# Designing a minibinder against a Nocardiaceae prohead protease domain

The target was a prohead serine protease domain-containing protein from Nocardiaceae, and the sequence used may be just one domain of it. The site combined its N-terminal strand, neighboring strands and loops, and its C-terminal helix.

Target sequence: MKQKNYVERSVSFRSTNTDENDGRTLEGYGAVFNQLTEITGWEGRFKEQIAPGAFKKTLAERIPIVQWDHGRDSRVGSVPIASIEELKEDSQGLFIRARLHDNAVVEPVRQAIESGAVSGMSFKFVVLADIWRDAKGKVVGPDRLESLIDTGTLTRTIKEVKLAELGPVAFPAYAGTSVGVRDLSSTPYKLLAAERQLKLLGI

Starting 73-residue minibinder: MRIRPEVTEYGPFLVVELSRDEAEELLRKLEEARPRDEILRDAANALIFYLDDSKAEYFIFYLTEDGVIVEER

At the start, the binder's fourth strand paired with the backbone of target Lys4 and Tyr6. Its second helix lay across target Tyr6, Lys124 and Val126, while several hydrophobic side chains met the target's C-terminal helix.

All structures and outcomes here were computed, not measured, so each binding effect is a prediction. Each candidate was made from, and compared with, the best design so far, called the reference.

Candidate 1. Given Glu6Gln/Tyr10Arg/Asn45Met, the variant was expected to surpass the starting design in binding. Binder Tyr10, in a loop, had lacked a steady partner, whereas arginine formed a salt bridge with target Asp150, lay against target Trp42 and hydrogen-bonded to its backbone. In the second helix, Met45 gave up hydrogen bonds to target Tyr6 and Glu165, and packed against Tyr6 and Ala164. Binder position 6 made no lasting contact either way. Arginine's charge and reach offered a plausible explanation, though its effect was not isolated. All three mutations were carried forward.

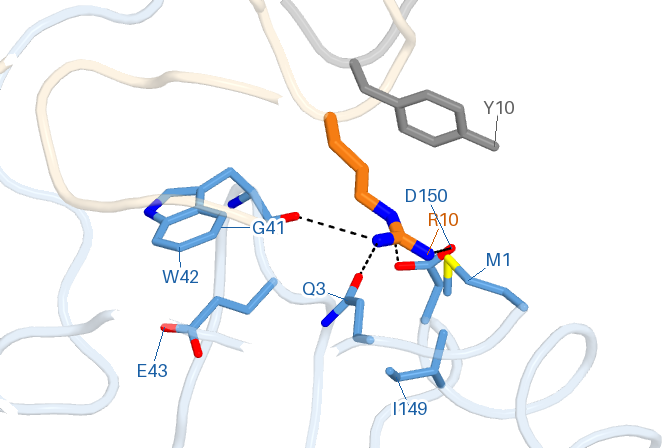
Tyr10Arg near target Trp42 and Asp150, with the old side chain gray, the new one orange and target residues blue. The close-ups each come from a single predicted structure, whose polar contacts are dashed; a bond that most other predictions lack is treated as absent in the text.

Candidate 2. The Asp42Tyr/Glu65Gln/Glu72Lys variant was predicted to bind far worse. In the reference, helical Asp42 and fourth-strand Glu72 formed salt bridges with target Lys124 and Lys4, respectively, and loop residue Glu65 touched target Pro188 and Lys190. The variant could not be placed reliably on the target. Removing three acids that faced lysines probably spoiled the charge match, and the reference stood.

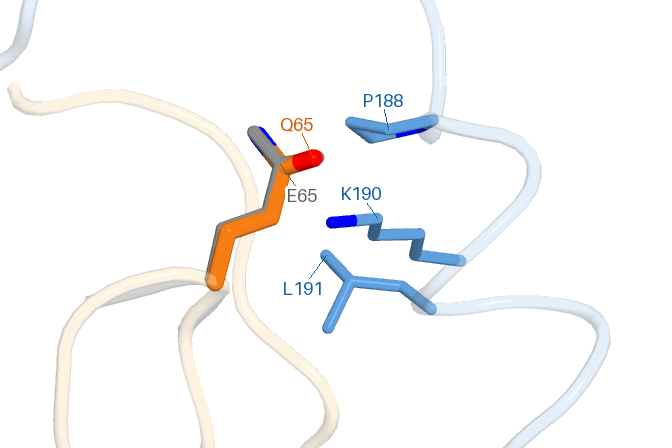
Glu65Gln beside target Pro188, Lys190 and Leu191.

Candidate 3. Compared with the reference, the binder carrying Gly11Arg showed a loss of predicted affinity. This loop glycine had only grazed target Leu184, while arginine rested on target Trp42. The added contact did not explain the loss; perhaps the loop needed glycine's backbone freedom. The mutation was dropped.

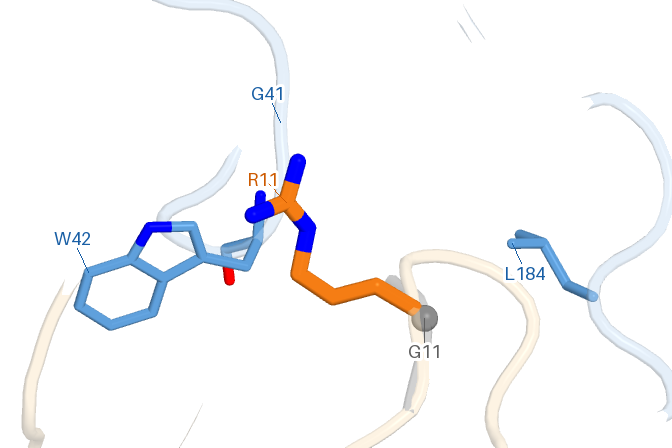
Gly11Arg with target Gly41, Trp42 and Leu184.

Candidate 4. Put simply, Arg41Gln/Ile69Met made the modeled binder stick more tightly. Arg41, in the second helix, had merely brushed the target around His70, and glutamine found no steady partner. On the fourth strand, Met69 packed against target Gln3 and Trp42 just as isoleucine had. These contacts left the gain unexplained, and both mutations entered the reference.

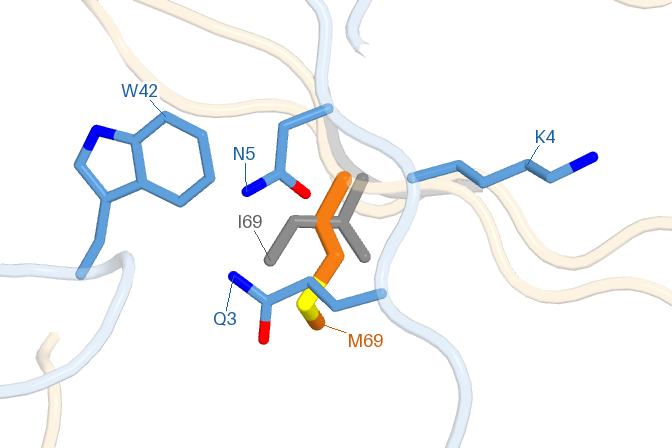
Ile69Met near target Gln3 and Trp42.

Candidate 5. For the Phe49Met/Asp66Asn variant, the computed strength of binding stayed about the same. Methionine in the second helix touched the same target residues as phenylalanine: Tyr6, Val126, Lys162 and Ala164. Loop residue Asn66 preserved the hydrogen bond to target Trp42. Apparently neither the aromatic ring nor the negative charge was essential while these contacts survived. The reference was retained.

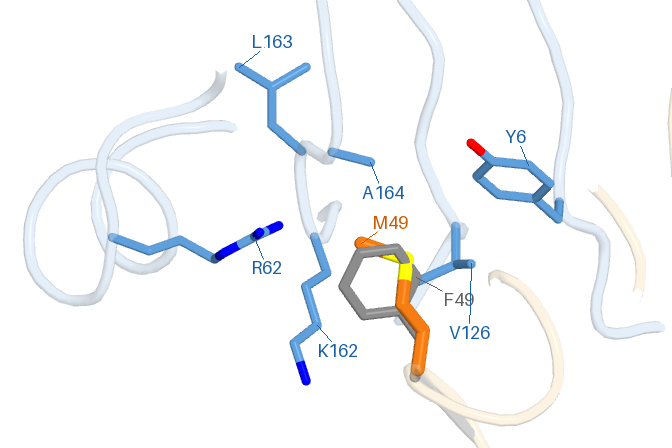
Phe49Met among target Tyr6, Val126, Lys162 and Ala164.

Candidate 6. Given Ile3Val/Tyr50Phe/Asp66Asn, the variant was expected to roughly equal the reference. First-strand Val3 still met target Leu198 and Lys199, and added Glu195. In the second helix, Phe50 kept its packing against target Lys4 and Val126 but lost tyrosine's hydrogen bonds to the backbone of Asn5 and Val127. Binder Asn66 this time only skimmed target Trp42. The lost bonds seemed dispensable, unless valine offset them. None of these mutations was kept.

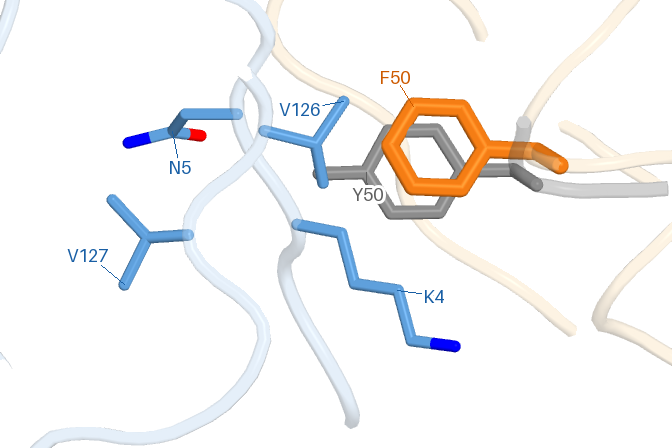
Tyr50Phe with target Lys4, Asn5, Val126 and Val127.

Candidate 7. The Met69Gln variant was predicted to bind about as well as the reference. Glutamine made only glancing contact with target Gln3, Asn5, Trp42 and nearby residues, suggesting that methionine's packing had contributed little. Met69 stayed in the reference.

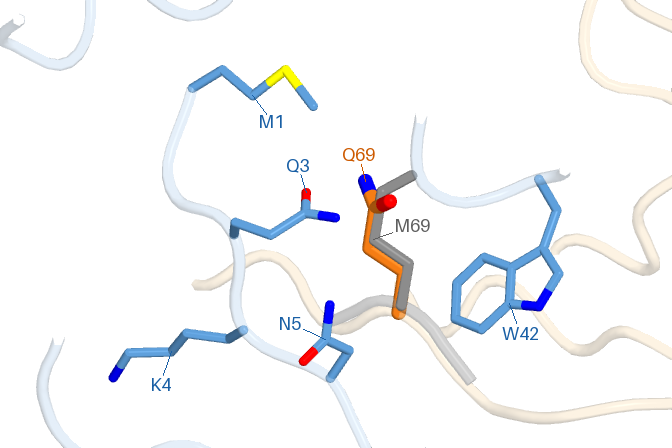
Met69Gln near target Gln3, Asn5 and Trp42.

Candidate 8. Relative to the reference, the binder carrying Arg10Tyr/Asp42Asn showed a large loss of computed affinity. Binder Tyr10 still reached target Asp150, and Asn42 still reached target Lys124, but both salt bridges had become hydrogen bonds from neutral side chains. Charge pairing therefore seemed important at one or both positions. The pair was discarded.

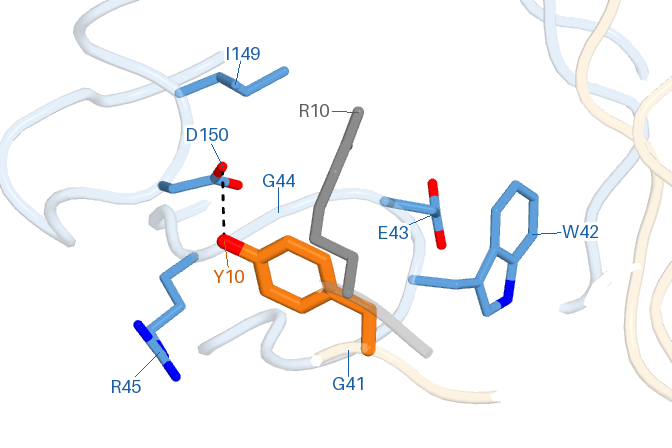
Arg10Tyr beside target Trp42, Glu43 and Asp150.

Candidate 9. Met69His made the binder stick more tightly in the prediction. Histidine exchanged methionine's packing against target Gln3 and Trp42 for a hydrogen bond to target Asn5, between the binder's backbone bonds to Lys4 and Tyr6. Glutamine was also polar but had neither formed this bond nor helped, so the more rigid ring probably supplied suitable geometry. This candidate became the reference.

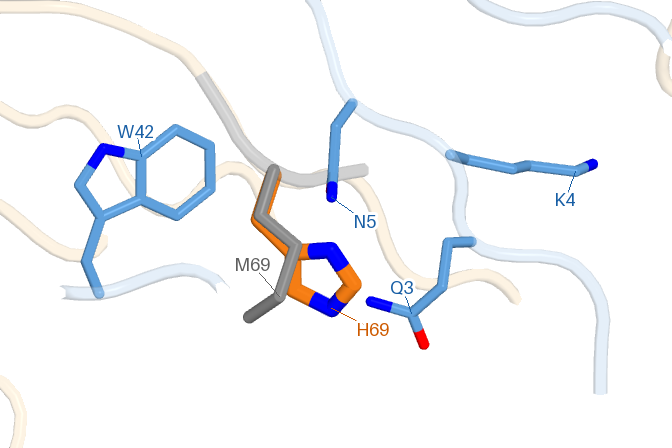
Met69His with target Gln3, Lys4, Asn5 and Trp42.

Candidate 10. For the Asp37Pro/Asp66Glu variant, predicted binding strength shrank sharply. These two loop aspartates had hydrogen-bonded to target Gln197 and Trp42, respectively, and no trustworthy bound arrangement emerged without them. Proline removes a polar side chain and constrains the backbone, making it a reasonable suspect, but the longer glutamate could also have interfered. The reference was unchanged.

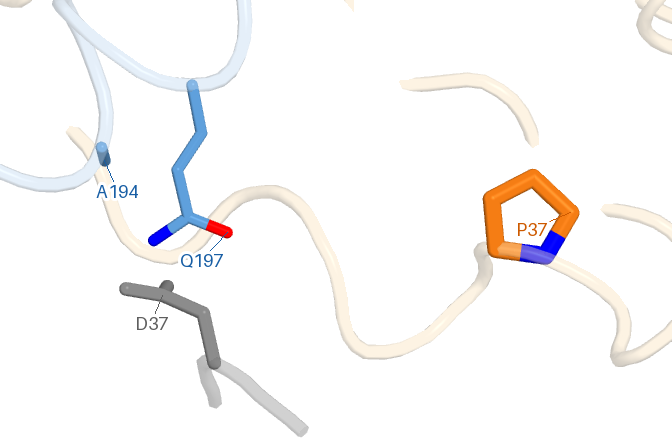
Asp37Pro, overlaid on the reference's pose, near target Ala194 and Gln197.

Candidate 11. Given Leu14Tyr, the variant was expected to fall far short of the reference. On the second strand, leucine had nestled against Ala194 and Glu195 of the target helix. Tyrosine met target Thr187, Leu191 and Glu195 instead, while binder Pro5 and Pro12 lost their respective contacts with Thr187 and Leu191. The ring was probably too bulky for this spot, and leucine was retained.

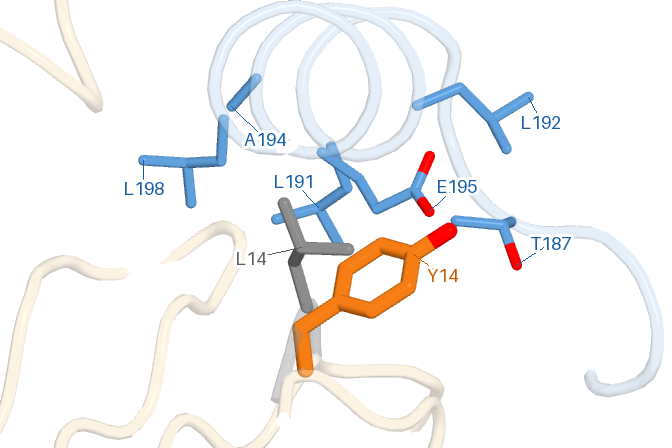
Leu14Tyr among target Thr187, Leu191, Ala194 and Glu195.

Candidate 12. The Val7Ile/Asp42Asn variant bound far worse in the model. First-strand Val7 had touched target Leu184 and Ser186, whereas isoleucine held no stable contact. Binder Asn42 remained against target Tyr6 but lost the salt bridge to Lys124. Every candidate replacing Asp42 had fared badly, which implicated its charge, although it was never mutated alone. Neither mutation was adopted.

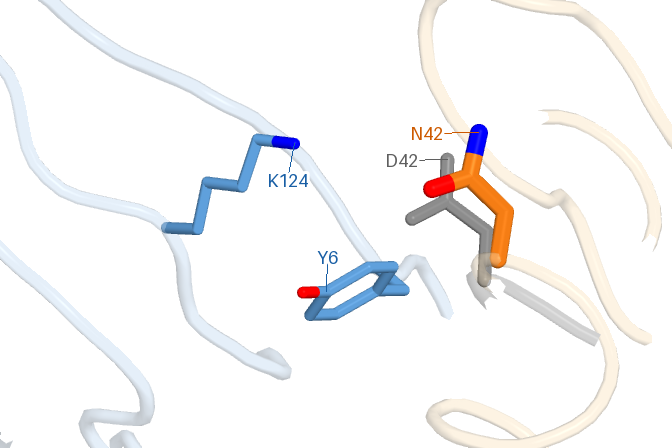
Asp42Asn beside target Tyr6 and Lys124.

Candidate 13. Compared with the reference, the binder carrying Leu14Asn/Thr64Ser showed a steep drop in predicted affinity. Asn14 hydrogen-bonded to the backbone of target Leu191 but left Ala194 and Glu195, and third-strand Ser64 lost most of threonine's contact with target Trp42. Alongside the tyrosine result, this suggested that binder position 14 needed leucine's size and hydrophobicity, though serine may have shared the blame. The reference stood.

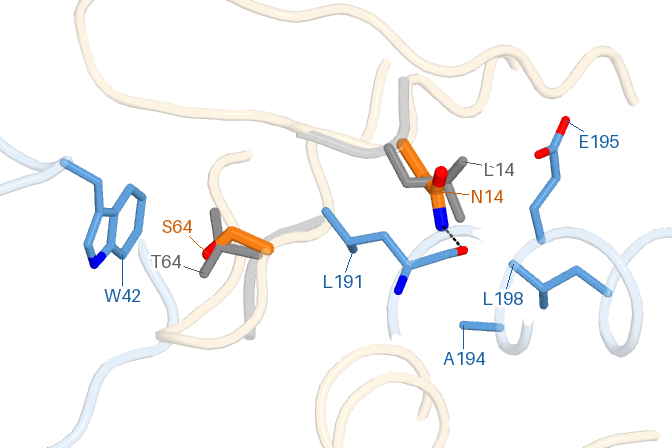
Leu14Asn/Thr64Ser with target Trp42, Leu191, Ala194 and Glu195.

Candidate 14. In short, Met1Trp made the modeled binder stick much less tightly. Tryptophan at the binder's N-terminus still touched target Ile203, but binder Glu22 and Glu25 lost that residue, and binder Ile3 lost target Lys199. Despite new contacts elsewhere, the large ring may have disturbed packing around the end of the target helix. Methionine was kept.

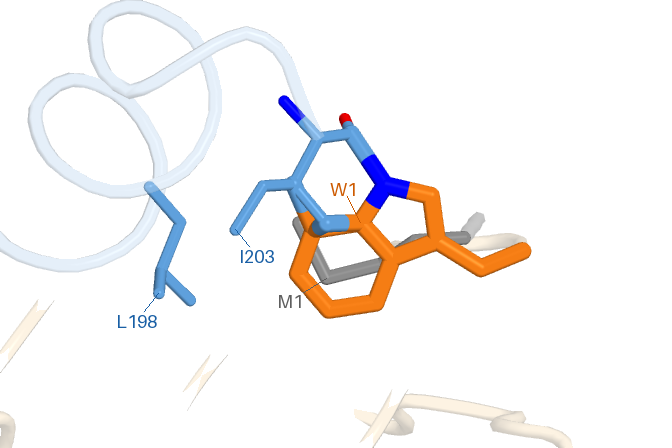
Met1Trp near target Leu198 and Ile203.

Candidate 15. For the Thr8Ile/Phe49Asp/Asp66Trp variant, computed binding strength fell greatly. Loop residue Thr8 had scarcely reached target Leu184, but Phe49 had covered the patch around target Val126, and Asp66 had hydrogen-bonded to target Trp42. No reliable complex was obtained. A charge on that largely nonpolar patch, or extra bulk at binder position 66, could have been responsible. The mutations were rejected.

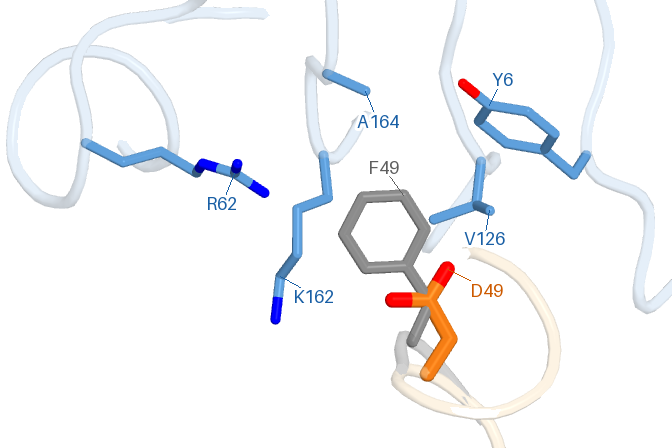
Phe49Asp, overlaid on the reference's pose, among target Tyr6, Val126, Lys162 and Ala164.

The best design overall was candidate 9, which carried Glu6Gln/Tyr10Arg/Arg41Gln/Asn45Met/Ile69His relative to the start and was predicted to bind far better than it.

Final sequence: MRIRPQVTERGPFLVVELSRDEAEELLRKLEEARPRDEILQDAAMALIFYLDDSKAEYFIFYLTEDGVHVEER

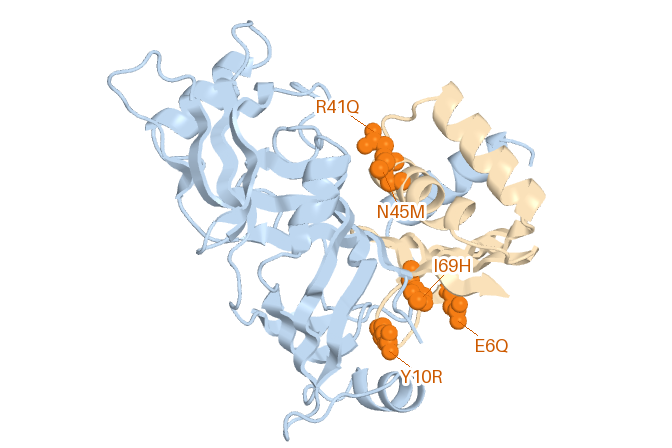
The final complex, with the target pale blue, the binder pale orange and side chains differing from the start as orange spheres.

The predictions favored a binder whose Val68 and Val70 paired with the target's N-terminal strand, with His69 between them bonding to target Asn5. They also favored complementary charges, with Arg10 facing target Asp150 and Asp42 facing target Lys124, although that evidence came from combined mutations. Moderately sized hydrophobic residues, Met1 and Leu14, suited the target's C-terminal helix and tail, and binder position 49 accepted phenylalanine or methionine against target Tyr6 and Val126. The models disfavored large aromatics at binder positions 1 and 14 and arginine in place of Gly11. Less certainly, they argued against neutralizing the salt bridges and against asparagine at 14, proline at 37 or aspartate at 49.